Shaping a nanobody against holo-[acyl-carrier-protein] synthase

The surface this nanobody covers is a patch of helices and connecting loops on holo-[acyl-carrier-protein] synthase from Thermus thermophilus, where hydrophobic side chains lie among polar and charged ones. All structures and binding outcomes here come from computer prediction, and none has been measured.

Target sequence: MIVALGADLVEIARVERLLSRHGERALRRLFHEEEVAYALARQNPFPSLAARLAAKEAFQKCWPESLSWKEVWVGMEGKRPALRFAPRIEARMAEEGLFAHLSLSHERSHALAVVVLEARARGGG

Starting nanobody: QLQLVESGGGLVQAGGSMRLSCAASRNVKIPIWGWHRQAPGKQRELVAKILFSATLYADSVKGRFTISRDNTKNTVYLQMNSLKVEDTAVYYCAALAPGVTPDYWGQGTQVTVSS

Residues are numbered sequentially along each chain, not by an antibody scheme. At the outset, the binder's CDR1 loop rests on target P45 and F46, CDR2 stretches from target L19 and E24 across to L40, and CDR3 reaches target E16 and N44. Each trial modifies the current lead, the best design so far, and is compared with it.

Does L51V help or harm binding? It is predicted to do great harm. Binder L51, in CDR2, lies against target L27, and with valine there the nanobody can no longer be placed reliably. Valine is hydrophobic too but one carbon shorter, so reach may be what is missing.

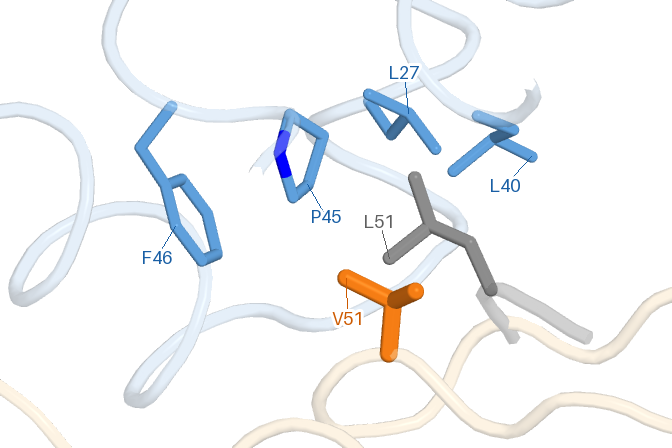
L51V near target L27, L40, P45 and F46, with the old side chain in gray, the new one in orange and target residues in blue. Throughout, dashed lines are the polar contacts of just the one model drawn; a bond that most other predictions lack is treated as absent in the text.

Would a K29Q/P31N/L96Y variant lose grip on the target? No, its modelled grip is about the same, and the current lead stays. In CDR1, Q29 hydrogen-bonds to the backbone of target S20, while N31 trades proline's contact with target F46 for a hydrogen bond to S20. In CDR3, Y96 gives up leucine's contact with target N44 and only grazes Q43. The polar gains may offset the lost packing.

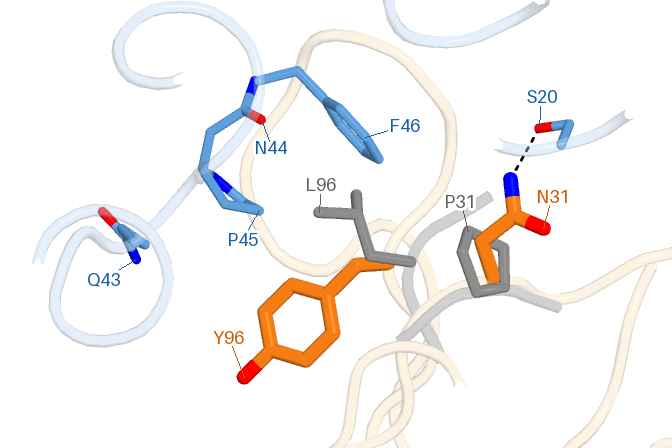
P31N and L96Y with target S20, Q43, N44, P45 and F46.

Does P31N/I50L/F52A strengthen or weaken the complex? It weakens the predicted complex, leaving no dependable pose. Alanine removes the CDR2 ring that covers target L19, G23, E24 and L27, and the proline against target F46 goes too, while binder I50 has no lasting contact to lose. Since N31 was tolerated in the previous combination, F52A is a reasonable suspect, though an unproven one.

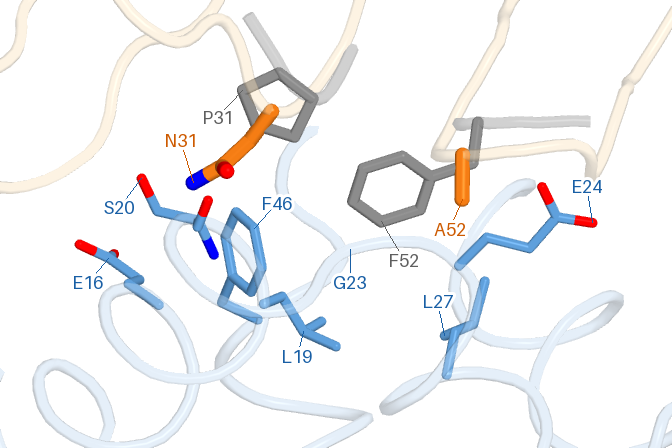
F52A and P31N beside target L19, G23, E24, L27 and F46.

What would you anticipate from F52N/A54Y/L56A/P98K? The prediction is a steep decline, with no trustworthy placement. The binder loses hydrophobic bulk at 52, by target L27, and at 56, on target L40. It also gains a large ring where A54 skims target R28, V36 and L40, and a lysine where P98 meets target E16. Any of these could contribute.

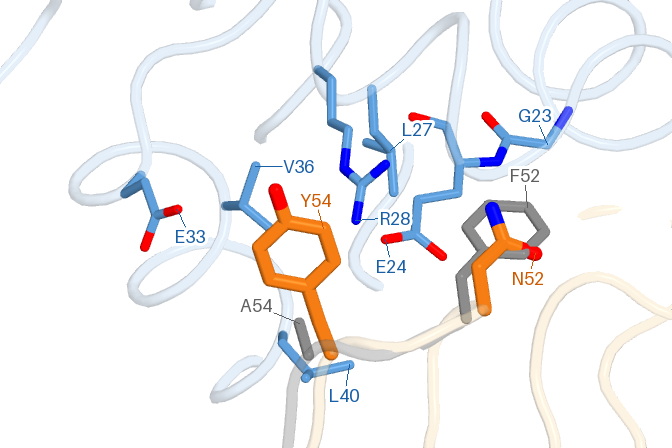
F52N and A54Y among target E24, L27, R28, V36 and L40.

Is K29I/F52P/L56E/P98E expected to enhance or reduce affinity? It is expected to reduce it sharply, and the new contacts are too uncertain to read. Binder K29 only brushes the target, but F52, L56 and P98 all rest against it. Proline at 52 may distort CDR2 as well as removing the ring, and the glutamates bring charge to positions beside target L40 and E16.

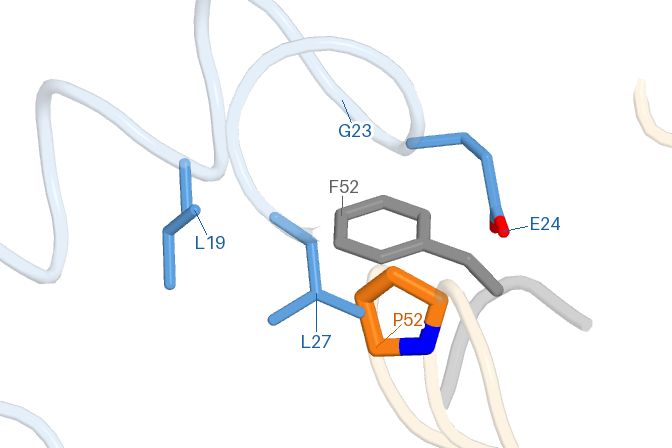
F52P, with the variant laid onto the earlier design's pose, near target L19, G23, E24 and L27.

Does P31L compromise binding relative to the current lead? No, it brings a large predicted improvement and becomes the current lead. In CDR1, proline contacts target F46, whereas leucine keeps that contact and also reaches target S20. The longer hydrophobic side chain probably fills the space between them better, and removing proline may also let the loop settle.

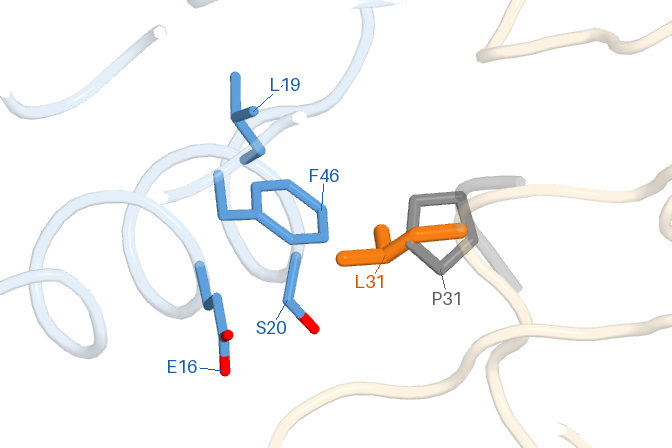
P31L with target E16, L19, S20 and F46.

Is D103N a help or a harm? Neither, really, in the prediction, so it is not kept. This CDR3 position makes no lasting target contact as either acid or amide. A hydrogen bond appears elsewhere, from binder S53 to target R28, without evident benefit.

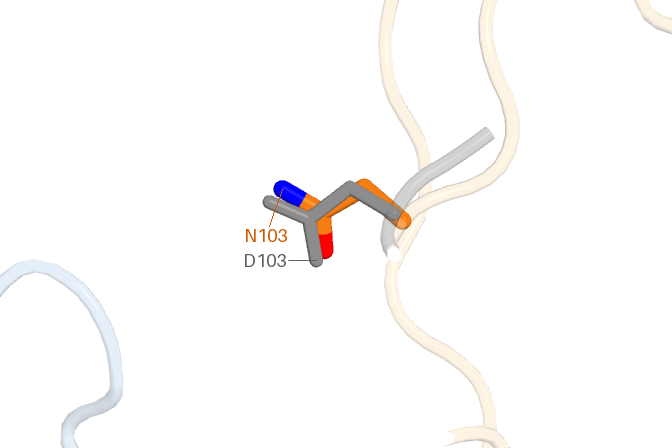
D103N, with no target residue close enough to be drawn.

Would S53T loosen the binder's hold? No, the computed hold is much the same, and serine stays. Both side chains offer a hydroxyl from CDR2 to target E24. Threonine adds a backbone hydrogen bond and some packing with that glutamate, but the shared hydroxyl may already supply what is useful here.

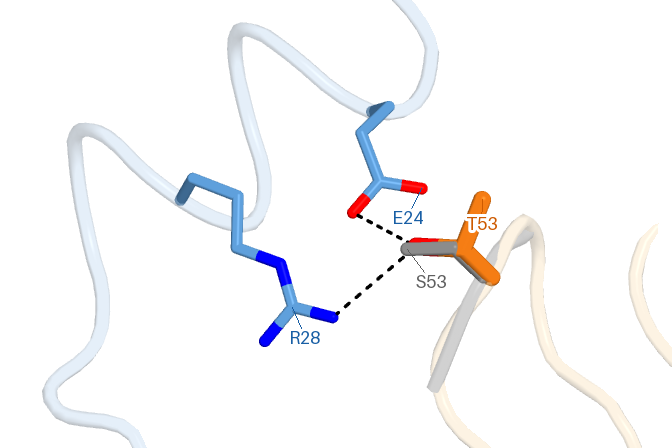
S53T next to target E24 and R28.

Does L56D make the complex stronger or weaker? It is predicted to do neither, and leucine is retained. Binder L56 lies on target L40 and A41, while aspartate keeps only L40, and binder K49 loses its hydrogen bond to the backbone of target Q43. That a charge is tolerated suggests this CDR2 position is partly open to solvent.

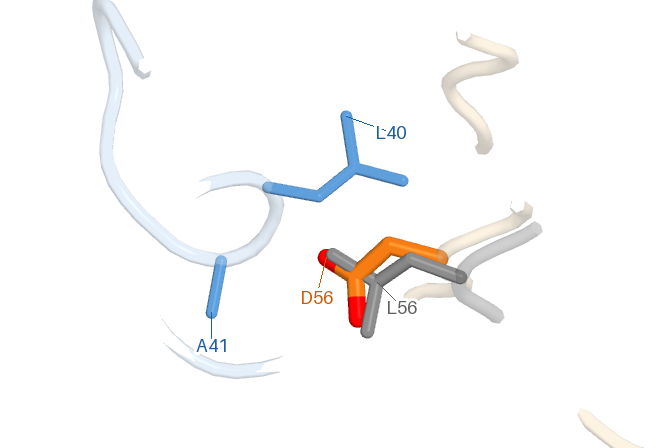
L56D alongside target L40 and A41.

If you tried I32W/F52T/T55F/P98K, what would you expect? Predicted binding falls a long way, and no reliable pose emerges. Tryptophan may be too large where binder I32 meets target P45 and F46, and threonine offers less hydrophobic surface than F52 to target L19 and L27. Binder T55 and P98 make only glancing contacts, but their replacements cannot be cleared of blame.

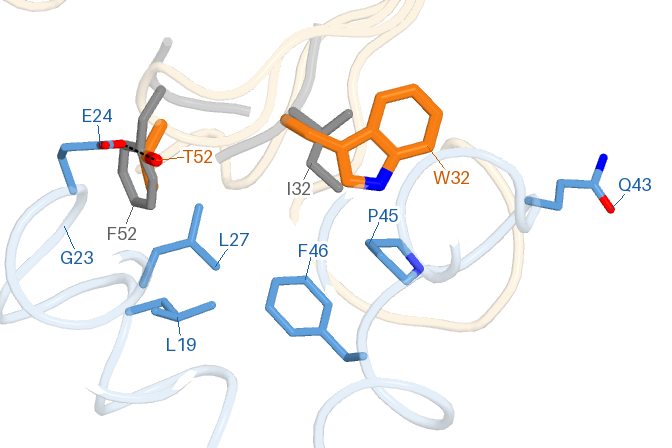
F52T and I32W with target L19, E24, L27, P45 and F46.

Should K29L/F52Y/P98S/G99K raise or lower affinity? It is expected to lower it. Y52 hydrogen-bonds to the backbone of target L19 and stays on G23 and E24, but no longer packs against L19 or L27. L29 loses lysine's hydrogen bond to the backbone of target S20, K99 loses glycine's backbone hydrogen bond to target E16, and position 98 remains peripheral. The new bond apparently does not repay these losses.

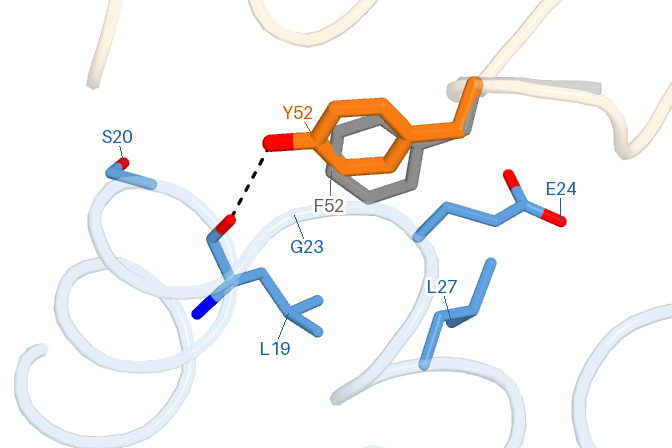
F52Y near target L19, S20, G23, E24 and L27.

Does L31W/F52S/L56V/P98R set binding back? Yes, severely, according to a prediction that cannot settle on a pose. Tryptophan may crowd the space binder L31 occupies between target S20 and F46, while serine at 52 would leave the patch around target L27 poorly covered. The effects of the shorter side chain at 56 and the arginine at 98 cannot be separated from these.

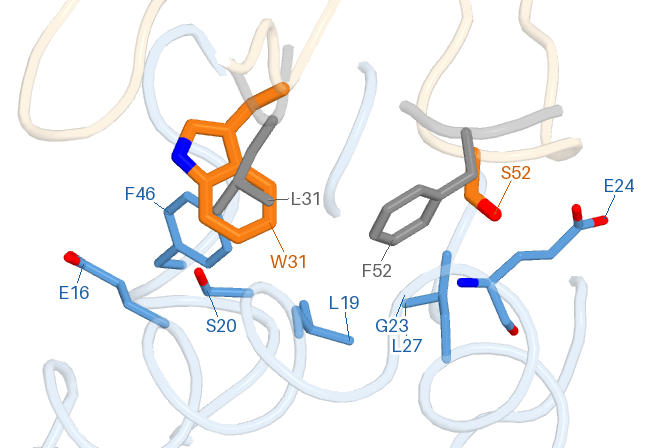
L31W and F52S beside target L19, S20, E24, L27 and F46.

Will I32V/P98E/D103N help or hurt? It helps predicted binding, and all three substitutions enter the current lead. V32 keeps isoleucine's contacts with target P45 and F46, and N103 just brushes target Q43. E98 packs against target S20 and hydrogen-bonds to it, where proline hardly reached. That is a plausible source of the gain, particularly as D103N alone was neutral, but it is not isolated.

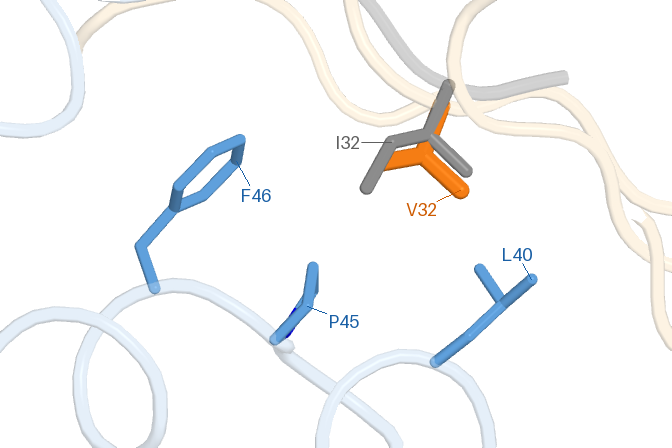
I32V with target L40, P45 and F46.

Would K29V/F52V/V100R/P102E cost the binder its grip? No, the modelled grip tightens, and this variant becomes the current lead. V52 still covers target G23, E24 and L27 but leaves L19. Binder L51 shifts from target L27 to L19 and F46, and binder L31 gains target E16. In CDR3, R100 lightly touches target E16 and N44, as E102 does target Q43. Against this, V29 loses the hydrogen bond to target S20, binder V32 leaves target F46, and binder S53 loses its backbone bond to target E24. A compact hydrophobe at 52 may let its neighbours repack, though the credit belongs to the whole set.

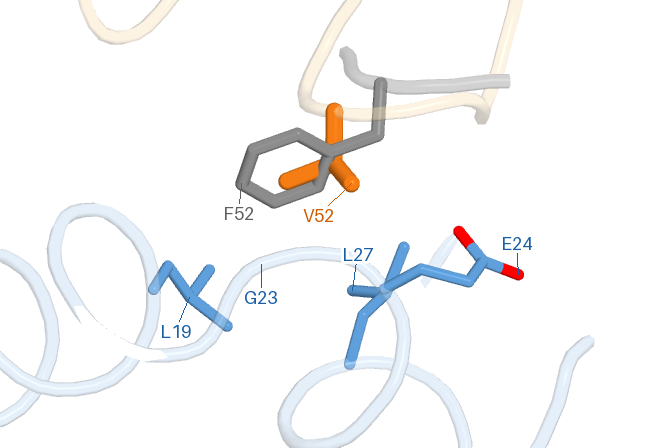
F52V against target L19, G23, E24 and L27.

Does A54S/L56E/E98R/R100S strengthen or weaken the association? It greatly weakens it in the prediction. R98 removes a like-charge pairing with target E16 and keeps the hydrogen bond to target S20, which looks favorable, and the other three positions keep their contacts. These local changes do not explain the result. The cause may be packing lost elsewhere, as binder L31, L51 and V52 part from target S20, L19 and L27, respectively.

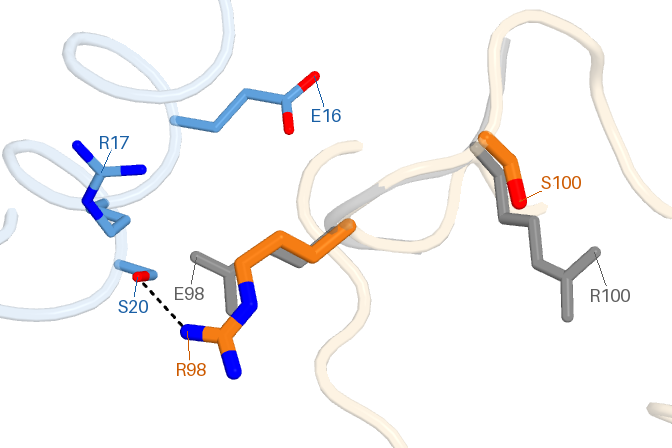
E98R and R100S near target E16, R17 and S20.

What outcome would you anticipate for V52L/L56I/E98F? Computed binding declines. L52 keeps valine's partners, I56 adds target A41, and F98 lies on target E16, R17 and S20 but cannot make glutamate's hydrogen bond. Binder V32, K49 and S53 regain earlier contacts, yet binder L51 loses target L19 and F46. That hydrophobic packing and the bond to S20 may be worth more than the additions.

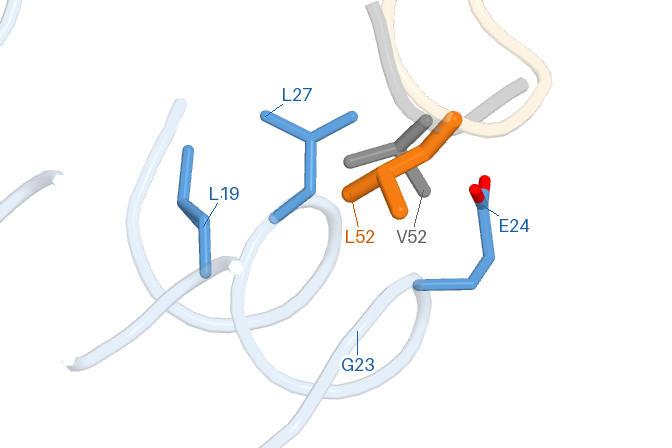
V52L with target L19, G23, E24 and L27.

The best design overall therefore carries K29V/P31L/I32V/F52V/P98E/V100R/P102E/D103N. It is predicted to bind far better than the starting nanobody, with a confidently modelled interface.

Final sequence: QLQLVESGGGLVQAGGSMRLSCAASRNVVILVWGWHRQAPGKQRELVAKILVSATLYADSVKGRFTISRDNTKNTVYLQMNSLKVEDTAVYYCAALAEGRTENYWGQGTQVTVSS

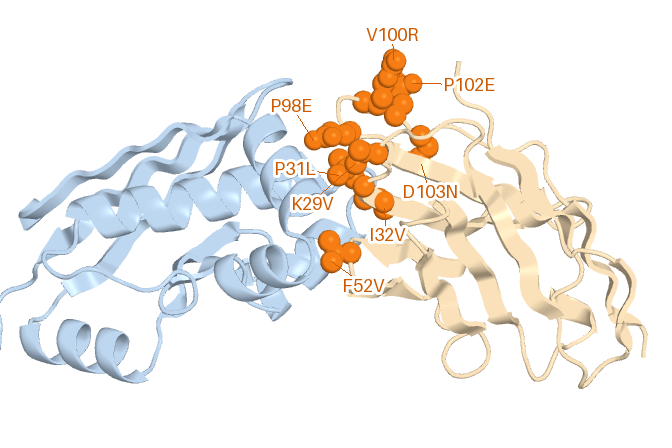
The whole final complex, with the target in pale blue, the binder in pale orange and side chains that differ from the start as orange spheres.

Against this target, the predictions favor well-fitted hydrophobic side chains over target L19, L27, P45 and F46. The clearest evidence is for leucine at binder positions 31 and 51, each tested by a single substitution. Beside them, valine or isoleucine suits 32, and valine or phenylalanine suits 52, with valine at both in the best design.

Around that core, they favor hydrogen-bonding partners: binder K49 for the backbone of target L40 and R42, a hydroxyl at 53 for target E24, glutamate at 98 for target S20, and the backbone of G99 for target E16. Binder L96 covers target N44 and F46, while 56, on target L40, accepts either leucine or aspartate.

The predictions disfavor shortening 51 to valine. With less certainty, because these substitutions came in groups, they also disfavor alanine, proline or polar residues at 52, tryptophan at 31 or 32, and positive charge at 98 or 99. Extra contacts at the rim appear to be a poor trade when the hydrophobic core loses its fit.